The target is a bacterial protein containing a DUF5615 domain. Its site is a largely helical surface on which a hydrophobic patch adjoins charged side chains, and the binder is a nanobody. All structures and binding effects described here are inferred by computation, and none has been observed experimentally.

The target sequence is MRFLLDNDMPDVVARVLVEAGHEVMLLRNVLPKKSVDSAVLDYATANALLLITCNRDDFIPLASTRAHSGLIILIRRRSRILECAKLLRLLESAGDSGLAGNINFA

The starting nanobody, numbered sequentially rather than by an antibody scheme, is EVQLVESGGGVVQPGGSLRLSCAASGFTGSIYIGYWYRQAAGIERELIASITFSGITLYVDSVKGRFTISRDNSENTMYLQMNSLRAEDTGLYYCAADFLGDIDDLEYWGQGTLVTVSS

Here is the predicted structure of the unmutated complex.
Amino acid sequence: MRFLLDNDMPDVVARVLVEAGHEVMLLRNVLPKKSVDSAVLDYATANALLLITCNRDDFIPLASTRAHSGLIILIRRRSRILECAKLLRLLESAGDSGLAGNINFA
Amino acid sequence: EVQLVESGGGVVQPGGSLRLSCAASGFTGSIYIGYWYRQAAGIERELIASITFSGITLYVDSVKGRFTISRDNSENTMYLQMNSLRAEDTGLYYCAADFLGDIDDLEYWGQGTLVTVSS
């Protein structure tokens, strides 16, 4: 799968996804730091990327009103390893068809 | 009723090895994600290893290279092979899992098995 990681994602999330065989793009590498959330979601949609973010309050309303390629809300947890384990669980359970164009929580 | 039962804990010398087992029963599907946690005295319970249904493993840095999580889907069991044990590995080890087909996405927990690493 191909992912865009929002700036609030820990670096370990990127490493785990790459080790699992996925493509990862970091938002800080592809858009200016001041980019608004709608531009971030539109960039992900234009590039067929699944957007991963912790910022549910900003992105869920946007995804509810516009087309998108998939949004994953990563729930903050007590450990980064647990966050990664729950993300991998979601990817294996939902697959491409469950993630594409949908809002999912990890 | 779904039950997870740990076994294999005990007393071992530094540098020794133990293999923990976690057997699931009372469930009509497979373990989806398996987890091992440990809890040392005075510390919050810590996730130390996990394994996905497809076999992808994650470890915290303090056990990486020494511990190996594995699963046997035919026995609905997961394992933690612990090598090169250190005094700081002493603690109560819990297995946890969620299960394929569980609509509620619930995590189930074992009661824990004690590992003591001492001379």

In the starting model, the binder's L47, L58 and V60 cover the hydrophobic patch around target I81. CDR2 hydrogen-bonds to target E92, while CDR1 and the acidic residues of CDR3 meet target K86 and R89. Each step makes one change to the best design so far and is judged against it.

The first step is L58Y in CDR2, where the leucine rests against the target's V16, I81, C84, A85 and L88. With L58Y, the binder is expected to bind far less tightly, and the leucine stays. No reliable complex is obtained. The hollow among these residues is probably too small and too nonpolar for a ring tipped with a hydroxyl.

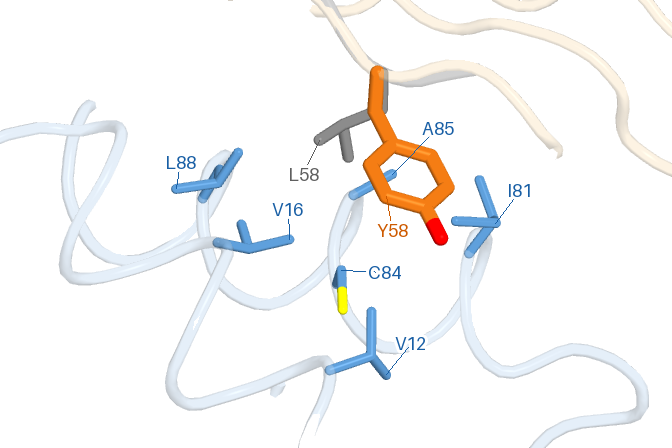
L58Y is laid onto the earlier pose near target V12, V16, I81, C84, A85 and L88, with the old side chain gray, the new one orange and target residues blue. Only one of the repeated predictions is pictured each time, with dashes for its possible hydrogen bonds; the text goes by what most predictions agree on, which may be fewer bonds.

Y35Q replaces a CDR1 tyrosine that hydrogen-bonds to the target's K86. Summed up briefly, the prediction is much worse, so the change is dropped. The variant cannot be placed on the target with confidence. Glutamine can form hydrogen bonds too, but it may lack the reach and rigid surface of the ring.

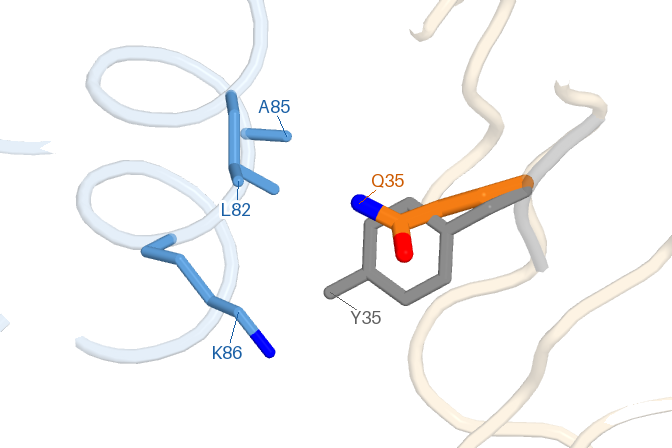
Y35Q is laid onto the earlier pose beside target L82, A85 and K86.

Y35W exchanges the same tyrosine, the partner of target K86, for a larger aromatic residue. Should it be adopted, the target is predicted to be held far more weakly, and the starting design stands. Again no dependable pose emerges. The indole lacks the hydroxyl and plausibly takes up more room than the position offers.

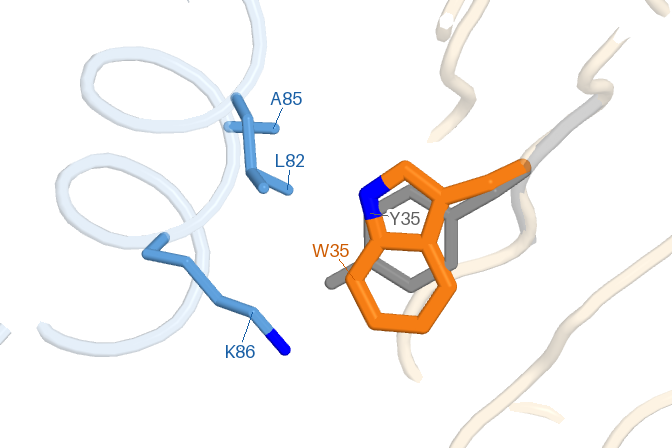
Y35W is laid onto the earlier pose beside target L82, A85 and K86.

T52S removes a methyl group from a CDR2 threonine that lies against the target's L88 and E92 and hydrogen-bonds to the latter. There is reason to expect stronger binding, and the change is carried forward. Serine keeps the hydrogen bond and the contact with L88, which the binder's I56 now also touches. Losing the methyl may let the loop settle more comfortably against the helix.

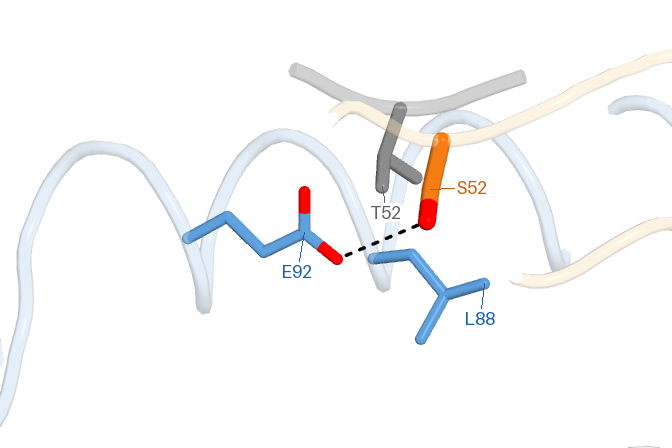
T52S is shown with target L88 and E92.

Y35F removes the hydroxyl from the tyrosine, which in the current model touches target L82 as well as bonding to K86. With Y35F in place, the target is predicted to be engaged less well than by the best design so far, so tyrosine remains. Phenylalanine contacts target L82 and A85, and the binder's V60 gains contact with target I81, but the hydrogen bond is gone. Since this loss is milder than with glutamine or tryptophan, both ring shape and hydroxyl seem to contribute.

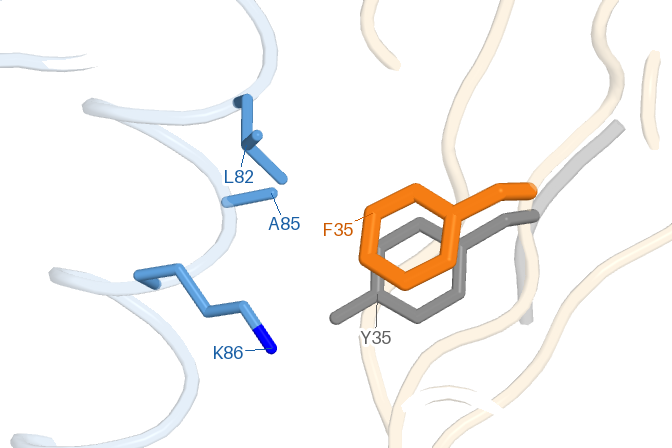
Y35F is shown with target L82, A85 and K86.

In CDR3, D98T replaces an aspartate that lies against the target's R89 and forms a salt bridge with it. The binder is expected to bind far less tightly, and the change is set aside. The model yields no trustworthy arrangement of the two proteins. Loss of the negative charge is a likely cause, perhaps compounded by threonine's branching close to the backbone.

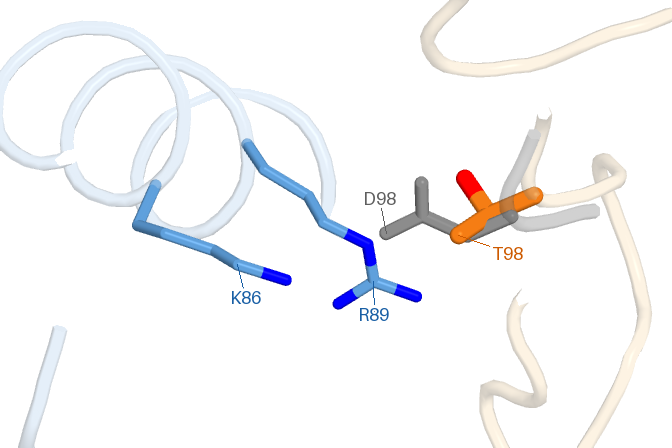
D98T is shown with target K86 and R89.

S54R alters a CDR2 serine that hydrogen-bonds to the target's E92 through both backbone and side chain. In a word, the prediction is better, and the arginine is kept. It retains the backbone bond and lies against E92 in place of the hydroxyl's bond, while the binder's V60 gains contact with target I81. The larger surface and a positive charge near the glutamate may explain the gain, although no salt bridge is modelled.

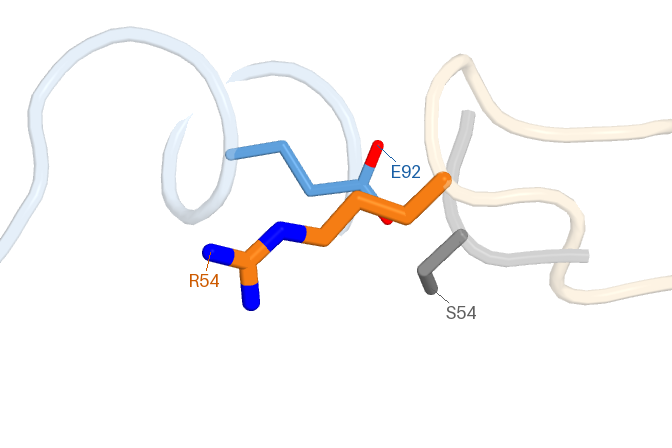
S54R is shown with target E92.

S50N enlarges a CDR2 serine that only grazes the target's A85. Were it adopted, the predicted hold on the target would be far weaker, so serine stays. The variant has no convincing bound pose. A residue with little contact can still sit in a confined space, and the amide may simply not fit.

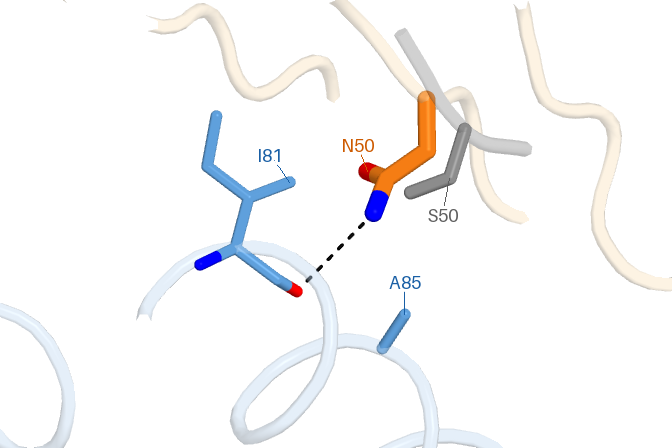
S50N is shown with target I81 and A85.

D98S returns to the CDR3 aspartate, which now forms salt bridges with the target's K86 and R89. There is reason to expect weaker binding, and the best design so far is unchanged. Serine scarcely reaches R89, and a backbone hydrogen bond between the binder's D102 and that arginine also disappears. A small neutral residue apparently lets the complex form but cannot replace the charge pairing.

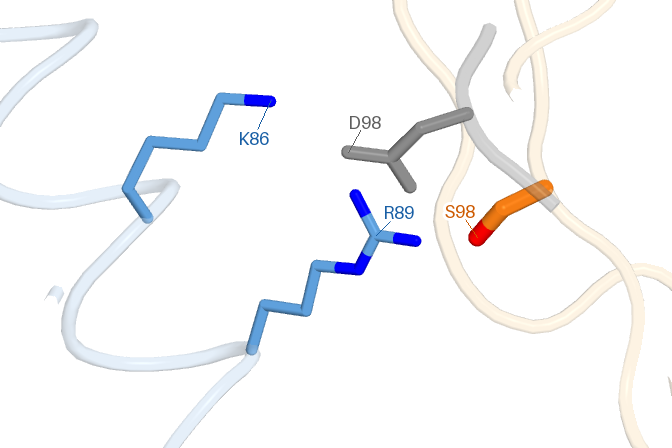
D98S is shown with target K86 and R89.

F53W enlarges a CDR2 residue whose contact with the target is a hydrogen bond from its backbone to E92. With tryptophan in place, modelled engagement is far poorer, and phenylalanine is retained. The new residue keeps that bond and adds contact with E92, but the binder's Y32 loses its bond to the E92 backbone, and its D102 loses the bond to target R89. The bulkier ring may disturb the neighbouring loops at a cost that outweighs the local gain.

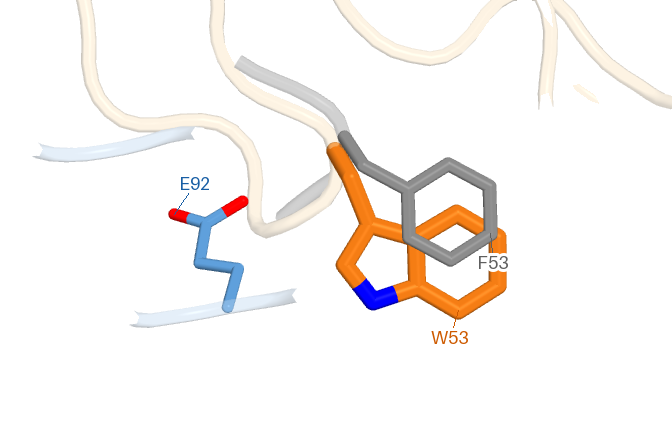
F53W is shown with target E92.

D98W puts a large aromatic residue in place of the aspartate paired with target K86 and R89. With this change, the binder is expected to bind much less tightly, so it is not kept. No credible complex is found. Tryptophan removes the charge and probably crowds the basic side chains as well.

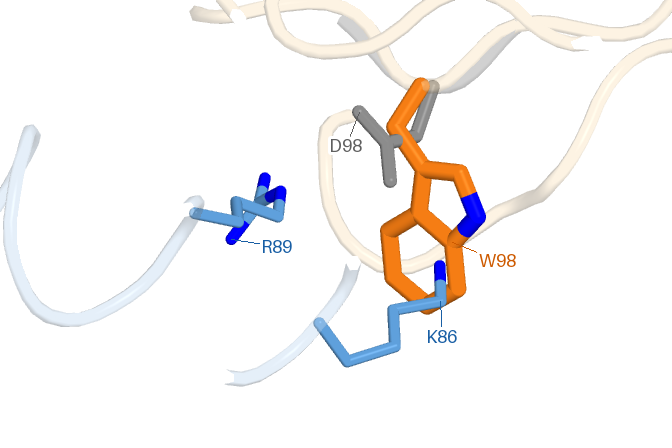
D98W is laid onto the earlier pose beside target K86 and R89.

S52W replaces the CDR2 serine that hydrogen-bonds to the target's E92. The computed verdict, in short, is far worse, and serine remains. The binding pose becomes uncertain. Taken with the preference for serine over threonine, this suggests a tight space that suits a small hydroxyl-bearing residue.

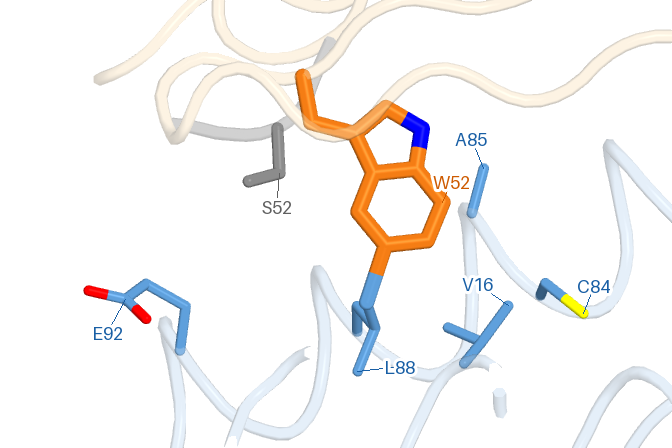
S52W is shown with target V16, C84, A85, L88 and E92.

In CDR1, I33Q replaces an isoleucine that leans on the target's R89. Once it is adopted, the target is predicted to be held more tightly, and this becomes the best design so far. Glutamine preserves the R89 contact and hydrogen-bonds to the backbone of target A85, although the binder's D98 loses its salt bridge to target K86. An unbranched chain with a neutral polar tip may suit this partly polar surface better than isoleucine does.

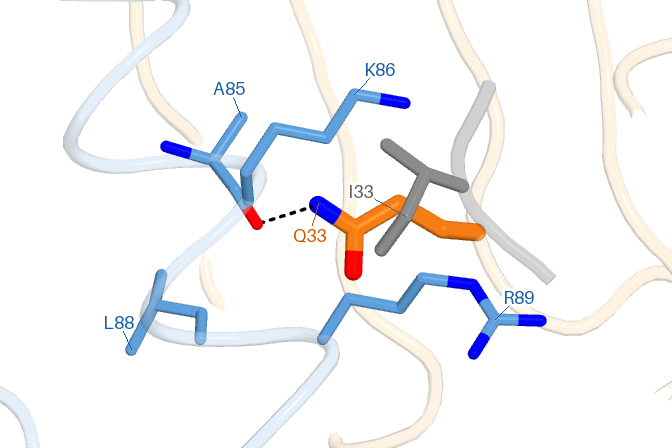
I33Q is shown with target A85, K86, L88 and R89.

D98N converts the aspartate, still against target R89 and salt-bridged to it, into its amide. There is reason to expect that this weakens binding, and aspartate stays. Asparagine makes only glancing contact with target K86 and R89. Because its shape is nearly that of aspartate, this is the clearest indication that the charge itself matters.

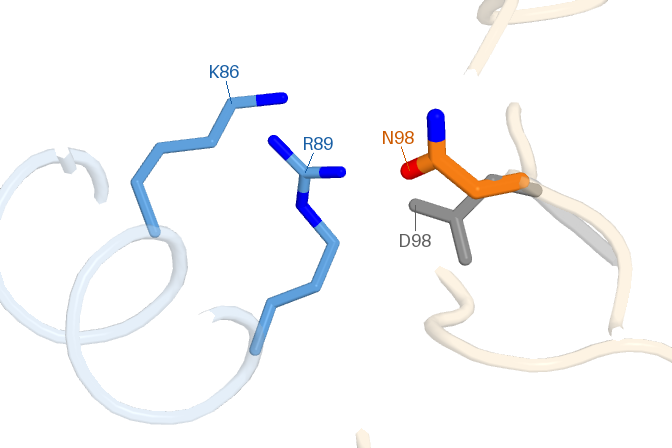
D98N is shown with target K86 and R89.

Y32Q replaces a CDR1 tyrosine that covers the target's R89, E92 and S93 and hydrogen-bonds to the backbone of E92 and S93. With Y32Q in place, the target is predicted to be engaged better, and the change is carried forward. Glutamine hardly touches those residues. Elsewhere, the binder's Q33 trades its hydrogen bond to target A85 for packing, its S52 regains contact with target L88, and its D98 again pairs with target K86. Removing the ring may let the rest of the interface seat better, though the contacts alone do not clearly explain the gain.

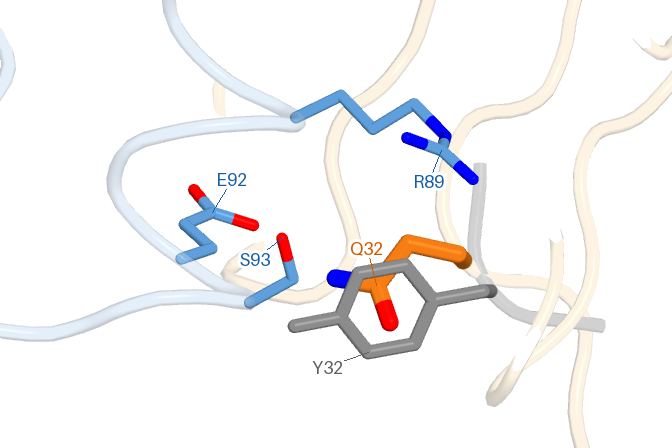
Y32Q is shown with target R89, E92 and S93.

D105E lengthens a CDR3 aspartate that now forms a salt bridge with the target's R77. The binder is expected to bind about as tightly as before, and aspartate is retained. Glutamate lacks that bridge and merely brushes target R89. The pairing with R77 therefore seems to contribute little.

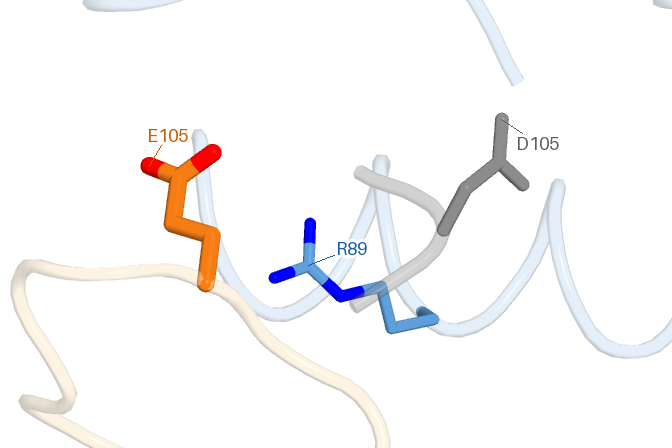
D105E is shown near target R89, with the earlier binder laid onto the new pose.

Q33D puts a shorter, acidic residue where the binder's glutamine rests on target A85 and R89. Put briefly, the predicted result is much worse, so glutamine stays. No reliable pose is available to explain it. Despite the nearby arginine, aspartate may lose the packing that both isoleucine and glutamine supply, while adding a charge close to the binder's own D98.

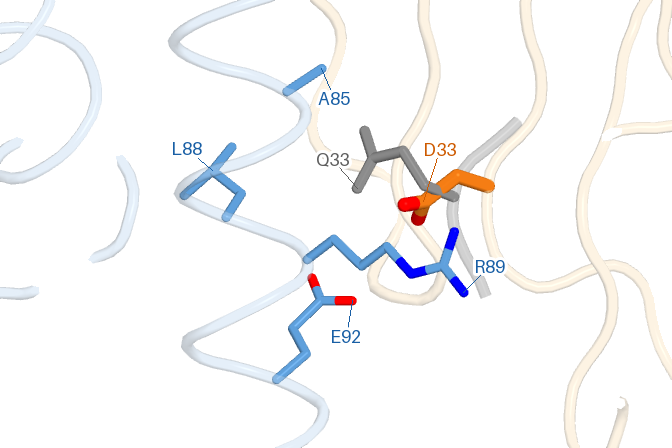
Q33D is shown with target A85, L88, R89 and E92.

I103L swaps a CDR3 isoleucine, in marginal contact with target R89, for its isomer. Should it be adopted, the target is expected to be held about equally tightly, and the best design so far stands. Leucine makes no consistent contact with the target, which suggests that the position lies at the margin of the interface.

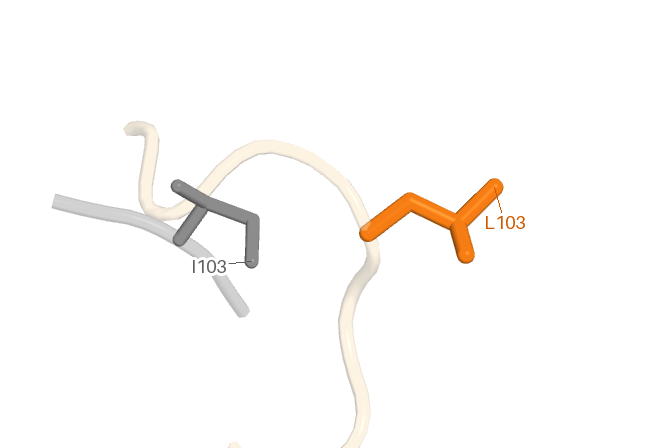
I103L is shown with the earlier binder laid onto the new pose and no target residue near enough to draw.

The best design overall carries T52S, S54R, I33Q and Y32Q. It is predicted to bind far better than the starting nanobody, and its interface is modelled with confidence.

Its sequence is EVQLVESGGGVVQPGGSLRLSCAASGFTGSIQQGYWYRQAAGIERELIASISFRGITLYVDSVKGRFTISRDNSENTMYLQMNSLRAEDTGLYYCAADFLGDIDDLEYWGQGTLVTVSS

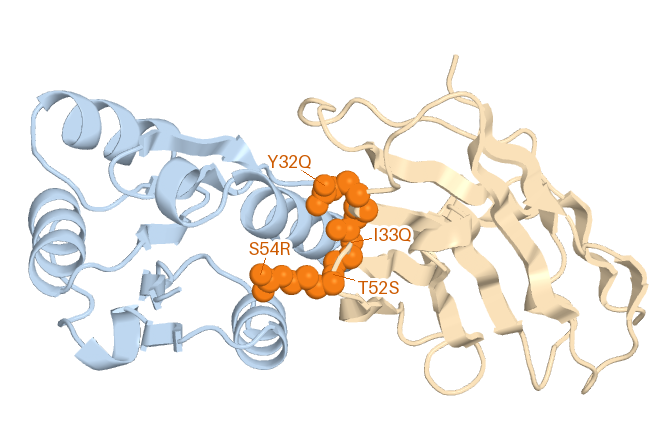
The whole final complex is shown with the target pale blue, the binder pale orange and the side chains that differ from the start as orange spheres.

Taken together, the predictions favor a binder that answers each part of this surface with matching chemistry. The target's hydrophobic patch, made of V16, A20, I81, L82, C84, A85 and L88, is covered by the binder's aliphatic L47, I56, L58 and V60, although only position 58 is varied here. The target's K86 and R89 call for aspartate at binder position 98 and tyrosine at 35, with the binder's E107 also pairing with K86. Target E92 is held by the CDR2 backbone at 53 and 54, with a small serine preferred at 52 and arginine at 54. In CDR1, neutral glutamine is favored at both 32 and 33, whereas binder positions 103 and 105 tolerate conservative changes.

The predictions disfavor added bulk at binder positions 35, 50, 52, 53 and 58, loss of the ring or hydroxyl at 35, a neutral residue at 98, and aspartate at 33. What they favor is a close, uncrowded fit against the helix, with negative charge placed where it can pair directly with the target's K86 and R89.